The target is an FlgD Ig-like domain-containing protein from Candidatus Cloacimonas sp.

Target sequence: MEKSAPVKLDIYNIKGQKVRSLADEVYTGRIHAIDWDAKDDHGRACSSGVYYLRVISGGMSSKHKMLLIK

Starting minibinder: SIKIRPVIIFDDDGNIYVFSFLKKDGKVYINLNKDPDKVLIIDVSDKYSKEFKNYISIVKDEELREQAIQEYLEVIQ

Co-folded model of the target and the binder:
Amino acid sequence: MEKSAPVKLDIYNIKGQKVRSLADEVYTGRIHAIDWDAKDDHGRACSSGVYYLRVISGGMSSKHKMLLIK
Amino acid sequence: SIKIRPVIIFDDDGNIYVFSFLKKDGKVYINLNKDPDKVLIIDVSDKYSKEFKNYISIVKDEELREQAIQEYLEVIQ
């Protein structure tokens, strides 16, 4: 049985500001990989530092820390 | 160029697991995000990572764990 769900991936800085909408689409399967080019929604390079990936799917929400090193 | 690749895993129990790659200056690092208060960055460019293997063992479904391992191997090759 194939499952699919809408998945939203947003990236926030440590101040809680959203810097990138990375994905907002329907995914199938249980594992997903997507590249972030370290740019914000305006195409500008993000600074080195800590960012959070917010994962939202099917009523679930989770936040995951990522370190950007330039 | 700089590239970060989060890998997101949804298991059948509703858990979400994430690890991410950072590629910088021809080197590959992995962040194993087991604890939201910690960041563990490991250079995996030239070596097998026992830390990744231990981390991914928490994914009990064998097929899903193998898919995650293939994502890892694809990045470090």

Nothing was measured in a lab: all structures and effects on binding here are computed predictions.

## Variant 1: P36V/I41V

P36V/I41V was predicted to be neutral, so the starting design remained the baseline. The backbone of binder P36 had hydrogen-bonded to target K65, and binder I41 had rested against target L67. Neither valine kept a steady contact, which suggests that these interactions contributed little.

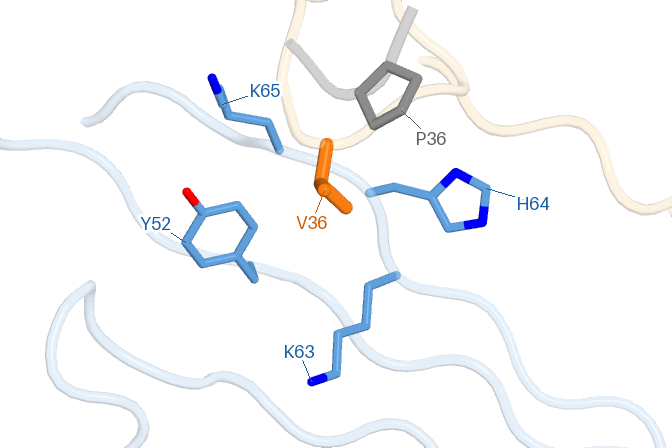
P36V near target Y52, K63, H64 and K65, with the old side chain gray, the new one orange and target residues blue. These views use one predicted model apiece and draw its polar contacts as dashes; the discussion ignores those that don't recur across predictions.

## Variant 2: V7G/E71Y

V7G/E71Y underperformed the baseline by a wide margin in silico. Binder V7, in the first strand, had leaned on target I31, while E71, in the binder's second helix, grazed target I31 and A33. The variant could not be placed reliably on the target. Glycine removes a side chain and tends to destabilize strands, but the bulky tyrosine may also have mattered.

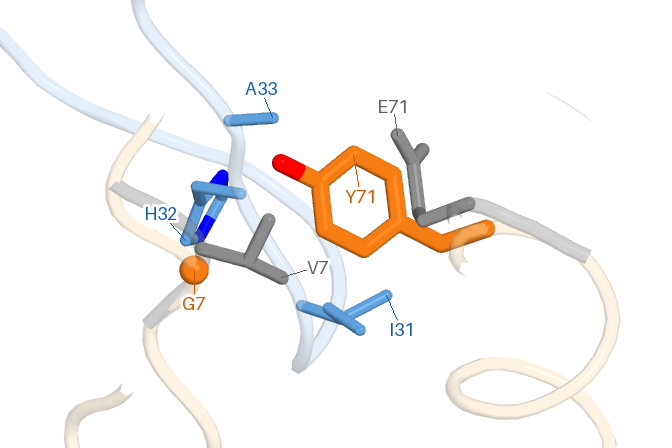
V7G and E71Y beside target I31, H32 and A33.

## Variant 3: R5A/D12T

Predicted affinity was much lower with R5A/D12T. Binder R5 had touched target A33 and formed a salt bridge with target D35, while binder D12 paired with target R30. Neither replacement carries a charge, a plausible reason why no convincing complex emerged.

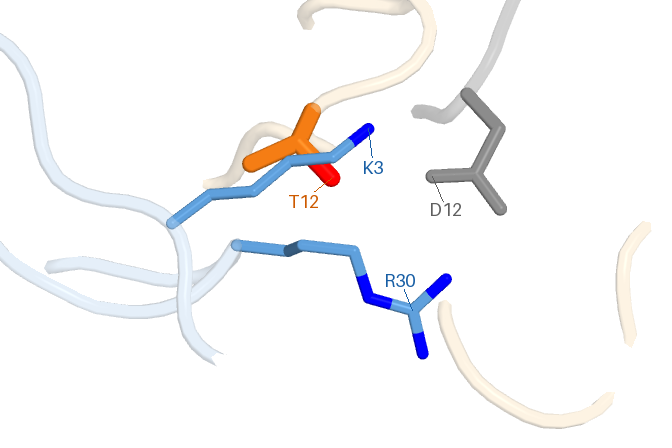
D12T near target K3 and R30, with the variant overlaid on the baseline pose.

## Variant 4: K24P/D37S

K24P/D37S was predicted to be strongly deleterious. K24, in the binder's second strand, had lain against target I69 and K70, whereas binder D37 only brushed target K65. The new binding geometry was uncertain. Proline lacks the backbone NH used in strand pairing and may have distorted the sheet, though its effect was not isolated.

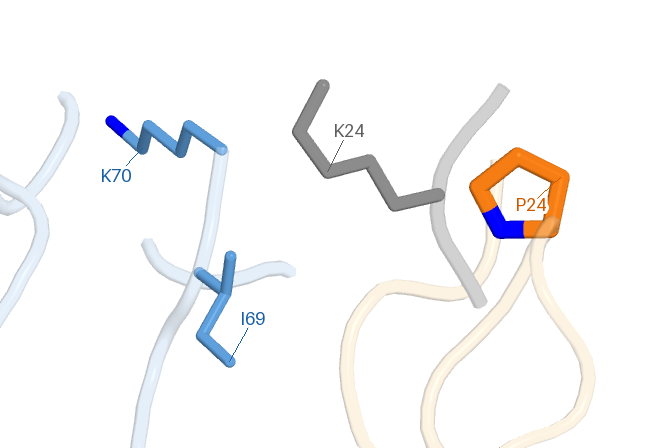
K24P next to target I69 and K70.

## Variant 5: I4V/L64M

With I4V/L64M, predicted affinity was lower than the baseline's. Binder V4 kept the backbone hydrogen bond and side-chain contact with target W36 but, being a carbon shorter, no longer reached target L68. Binder M64 stayed against target R30 and lost target I31. Thinner hydrophobic contact at either site could explain the decline.

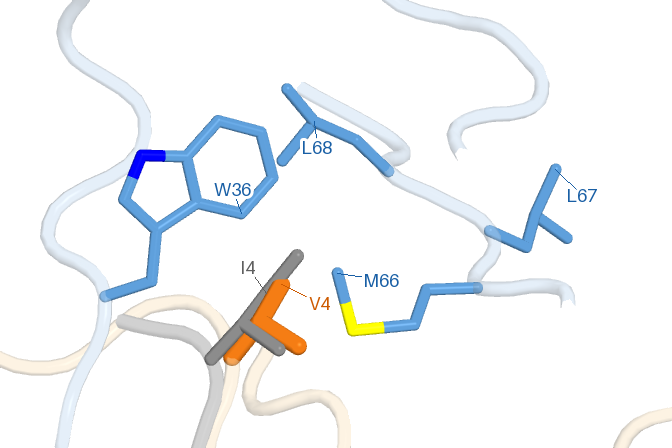
I4V among target W36, M66, L67 and L68.

## Variant 6: P6R/L22A

P6R/L22A heavily underperformed in silico, yielding no dependable complex. Binder P6 had made a backbone hydrogen bond with target I34 and sat against target L53, and binder L22 had touched target I69. A charged arginine probably fitted poorly in the nonpolar surroundings of position 6, while alanine may have been too short to replace the leucine.

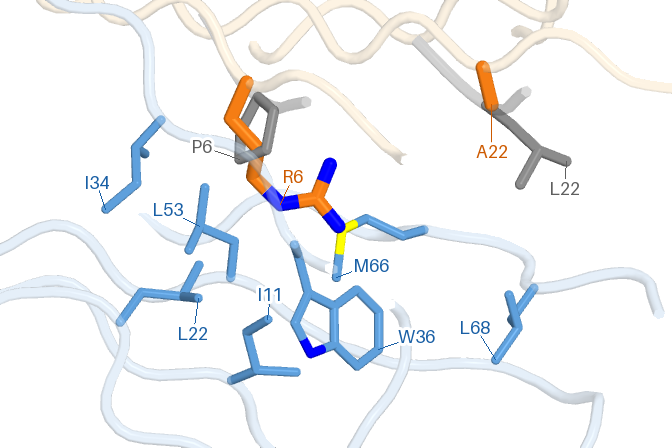
P6R and L22A with target residues including I34, W36, L53, M66 and L68.

## Variant 7: V7E/F10D

Predicted affinity fell sharply with V7E/F10D. Binder F10 had nestled among target V7, H32, V55 and S57, its backbone bonded to target R30, and the binder's own V7 had contacted target I31. No reliable arrangement was found for the variant, perhaps because carboxylates are costly to pull out of water onto largely nonpolar surfaces.

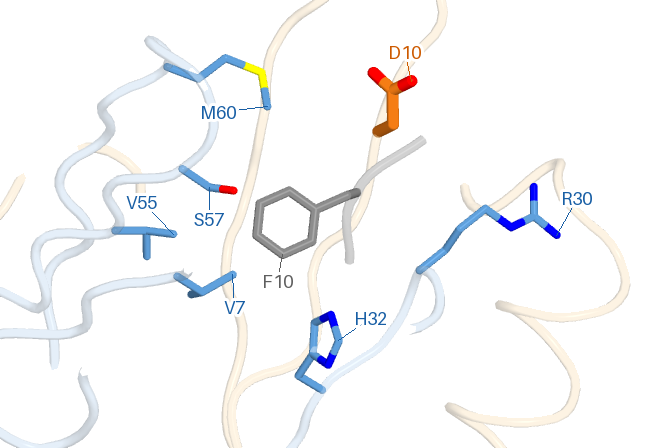
F10D overlaid on the baseline pose, near target V7, R30, H32, V55 and S57.

## Variant 8: I8Q/K24F

The I8Q/K24F pair was predicted to be highly deleterious. Binder I8 had hydrogen-bonded to the backbone of target H32 and tucked its side chain against target L9, L53 and V55. Glutamine's polar amide seems ill suited to that greasy patch. Without a trustworthy complex, however, a cost from replacing binder K24 beside target I69 and K70 could not be excluded.

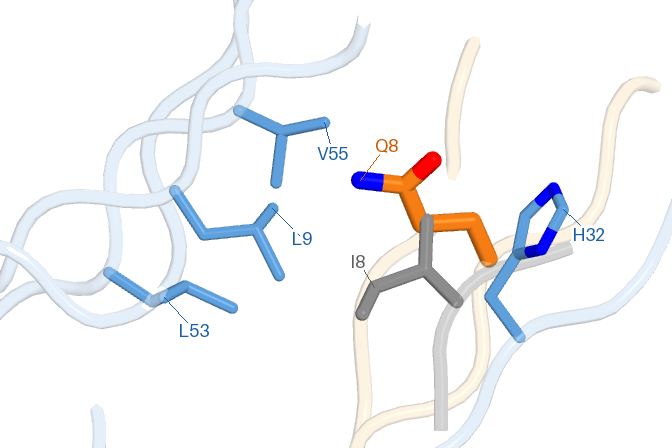
I8Q overlaid on the baseline pose, with target L9, H32, L53 and V55.

## Variant 9: K3Q/I8L

K3Q/I8L performed about as well as the baseline in silico. Binder Q3 gave up the lysine's salt bridge to target D35, suggesting that this bridge was dispensable. Binder L8 lost target L53 but retained target L9 and V55 and the backbone bond to H32. Keeping a hydrophobic side chain of similar size was apparently enough.

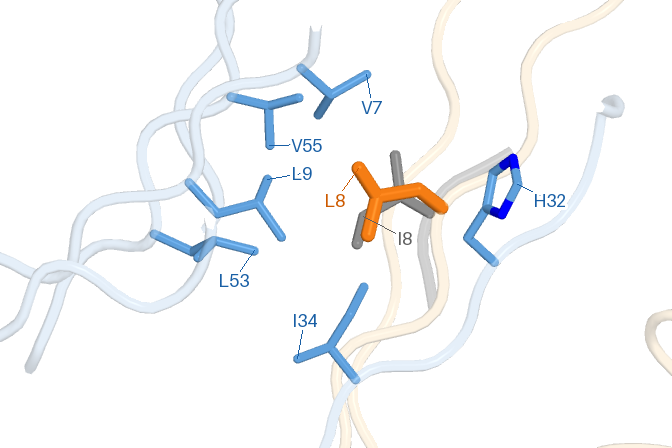
I8L among target L9, H32, I34, L53 and V55.

## Variant 10: V7H/E71R

V7H/E71R lowered predicted affinity. Binder H7 touched target A33 in place of I31, and binder R71 only skimmed target I31. Elsewhere, binder P36 lost its hydrogen bond to target K65, and binder V39 lost target L67. Uncovering the hydrophobic I31 may have contributed, although the two mutations' effects cannot be separated.

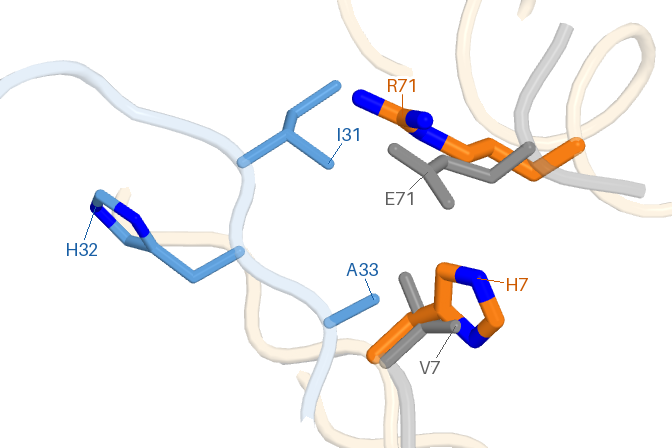
V7H and E71R beside target I31, H32 and A33.

## Variant 11: D37Y/D61W

In silico, D37Y/D61W greatly underperformed the baseline and had no well-defined binding mode. Binder D61 had formed a salt bridge with target R30, while binder D37 had only a glancing contact with target K65. Losing the bridge is a plausible cause, but large aromatic rings could also have disturbed either loop.

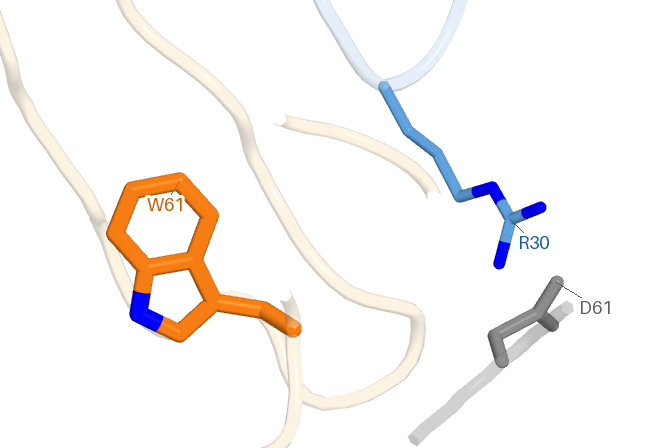
D61W beside target R30, with the variant overlaid on the baseline pose.

## Variant 12: F10D/L64Q

Predicted affinity was far lower for F10D/L64Q. Binder D10 preserved the backbone bond to target R30 and gained a salt bridge with target K3, but the ring's contacts with target V7, H32, V55 and S57 vanished. Binder Q64 scarcely reached target R30 and I31. The new charge pair apparently could not make up for the lost nonpolar contact.

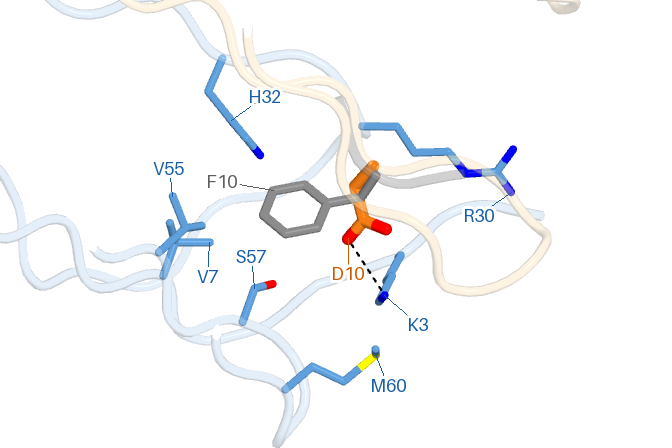
F10D with target residues including K3, V7, R30, H32 and V55.

## Variant 13: S20V/K38E

S20V/K38E left predicted affinity essentially unchanged. Binder V20 met target M66 as the serine had, and binder position 38 stayed at the fringe of target K65 despite the charge reversal. Contacts from binder N33 to target H64 and binder V39 to target L67 disappeared at no evident net cost.

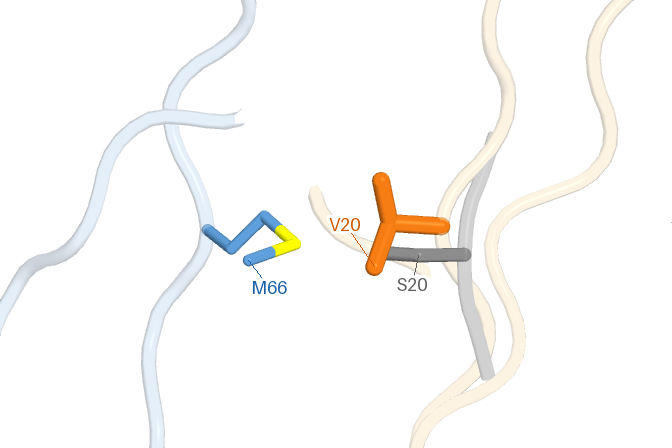
S20V next to target M66.

## Variant 14: L22M/E63N

L22M/E63N was predicted to be neutral, and the starting design was still the baseline. Binder M22, also hydrophobic, took over the leucine's contact with target I69. Binder N63 dropped a marginal contact with target R30, and binder P36 lost its hydrogen bond to target K65. Neither loss seemed to matter much.

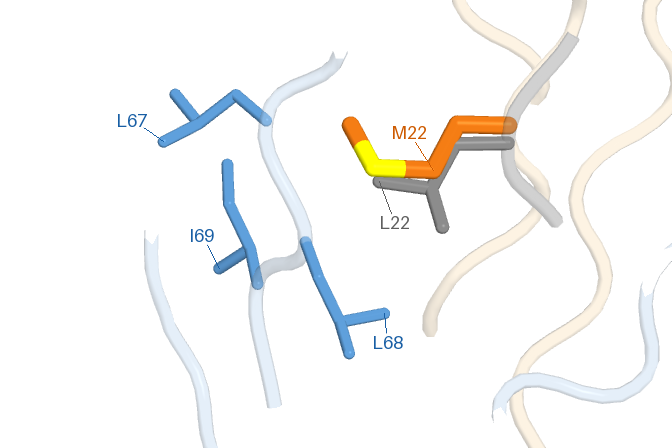
L22M alongside target L67, L68 and I69.

## Variant 15: I4H/D37R

I4H/D37R gave a large drop in predicted affinity. Binder H4 kept its interactions with target W36, traded target L68 for M66 and added a hydrogen bond to the backbone of target L67. Binder R37 remained just within reach of target K65. The contacts do not readily explain so large a drop; burying a polar ring or bringing like charges together may have played a part.

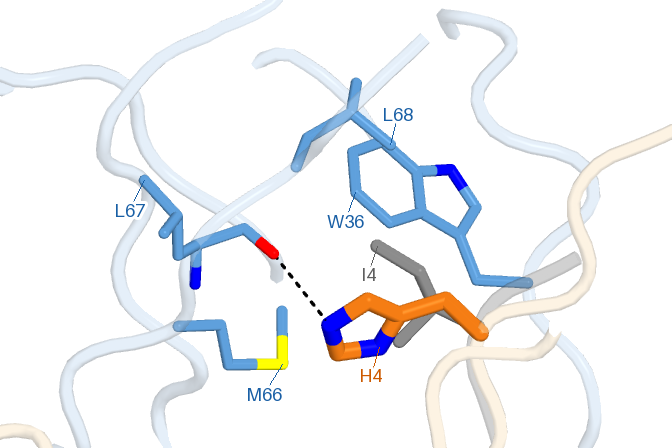
I4H among target W36, M66, L67 and L68.

## Variant 16: P6I/L22R

P6I/L22R far outperformed the baseline in silico, and both mutations were carried forward. Binder I6 kept the backbone bond to target I34 and the contact with L53, and also reached target M66. Isoleucine suits a strand better than proline and probably filled this hydrophobic site more fully.

Binder R22 replaced the leucine's nonpolar contact with a hydrogen bond to the backbone of target I69. Binder I16 picked up target M60, while binder P36, V39 and I41 lost contacts with target K65 or L67. Either mutation, or both, could account for the gain.

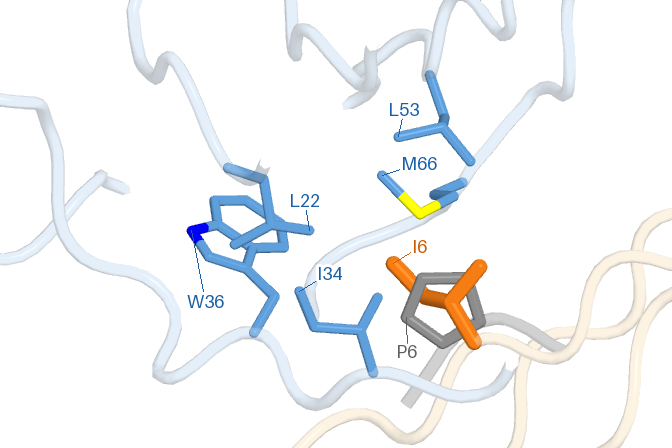
P6I surrounded by target L22, I34, W36, L53 and M66.

## Variant 17: S20P/N31H

Against the new baseline, S20P/N31H was predicted to be severely deleterious. Binder P20 still touched target M66 but lacked the hydrogen bond that S20 made to target H64 in this baseline, and binder N33 lost contact with H64 too. Binder H31 gained contact with target L67, including a hydrogen bond to its backbone. Since valine had been tolerated at position 20 earlier, strand distortion by proline is a reasonable suspect.

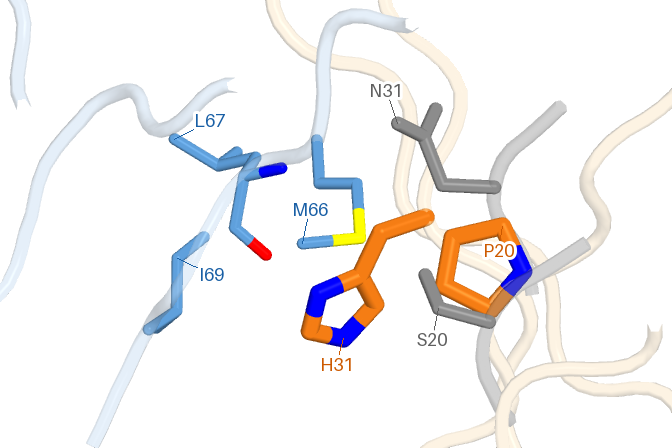
S20P and N31H near target M66, L67 and I69, with the old binder overlaid on the new pose.

## Variant 18: I2T/L32N

Predicted affinity was higher with I2T/L32N, which became the baseline. Binder T2 kept target A38 but let go of K70, and binder N32 lost a faint contact with target H64. Binder K3 gained a salt bridge with target D35 and binder I4 reached target A38, while binder I16 and S20 lost target M60 and M66, respectively. The mutated residues' own contacts do not explain the gain; the binder's N-terminus may have settled more favorably.

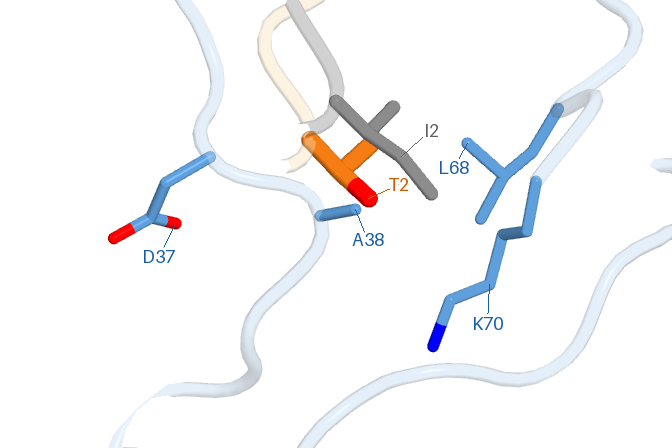
I2T near target D37, A38, L68 and K70.

## Variant 19: N31E/E71Q

N31E/E71Q roughly matched the baseline in silico and was not kept. Both binder positions had been peripheral. E31 now touched target M66 and hydrogen-bonded to the backbone of target L67, while Q71 met target A33. Losses elsewhere, including binder I4 with target A38 and binder R5 with target A33, may have offset these additions.

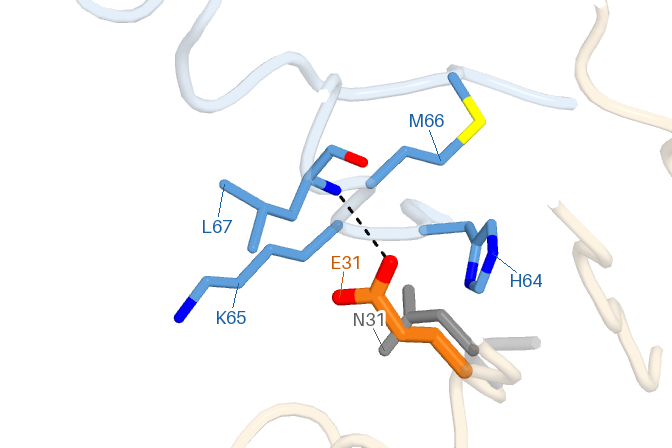
N31E beside target H64, K65, M66 and L67.

## The final design

The best design carried I2T/P6I/L22R/L32N. Its predicted affinity was far higher than the starting design's, and its interface was modelled with confidence.

Final sequence: STKIRIVIIFDDDGNIYVFSFRKKDGKVYINNNKDPDKVLIIDVSDKYSKEFKNYISIVKDEELREQAIQEYLEVIQ

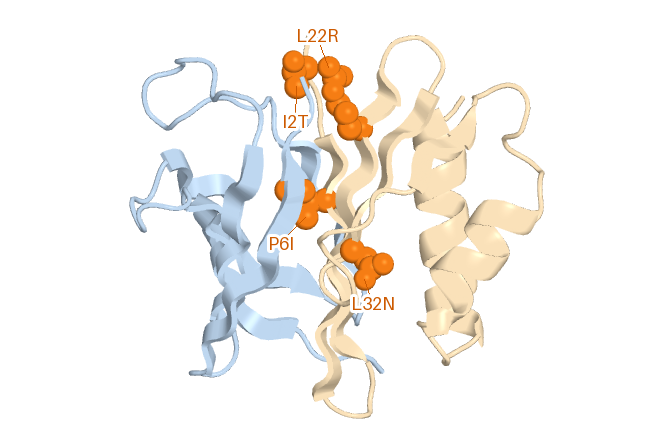
The final complex, with the target pale blue, the binder pale orange and side chains that differ from the start as orange spheres.

## What this target wants

The predictions favor a binder strand whose positions 4, 6, 8 and 10 pair with the backbone of target W36, I34, H32 and R30 and carry sizable hydrophobic side chains. Isoleucine appears to suit position 4, by target L68, and position 6, by target M66. Isoleucine or leucine fitted position 8, by target L9, and phenylalanine position 10, by target H32 and V55. Binder V7, I9 and L64 added nonpolar cover for target I31.

Around this core, the favored design matched charges: binder D12, D61 and E63 with target R30, and binder K3 and R5 with target D35, though K3 and E63 had seemed replaceable in the starting design. The binder's long, basic R22 and K24 hydrogen-bonded to the backbone of target I69 and K70. Contacts from binder positions 36, 39 and 41 looked expendable.

Because mutations came in pairs, lessons about single positions are inferences. With that limit, the predictions argue against polar or charged residues at binder positions 4, 6, 8 and 10, against giving up the nonpolar side chain at 7, against proline at 20 or 24, and against removing the charges at 5, 12 and 61. Every variant that replaced binder D37 also fared poorly, though each carried another plausible cause.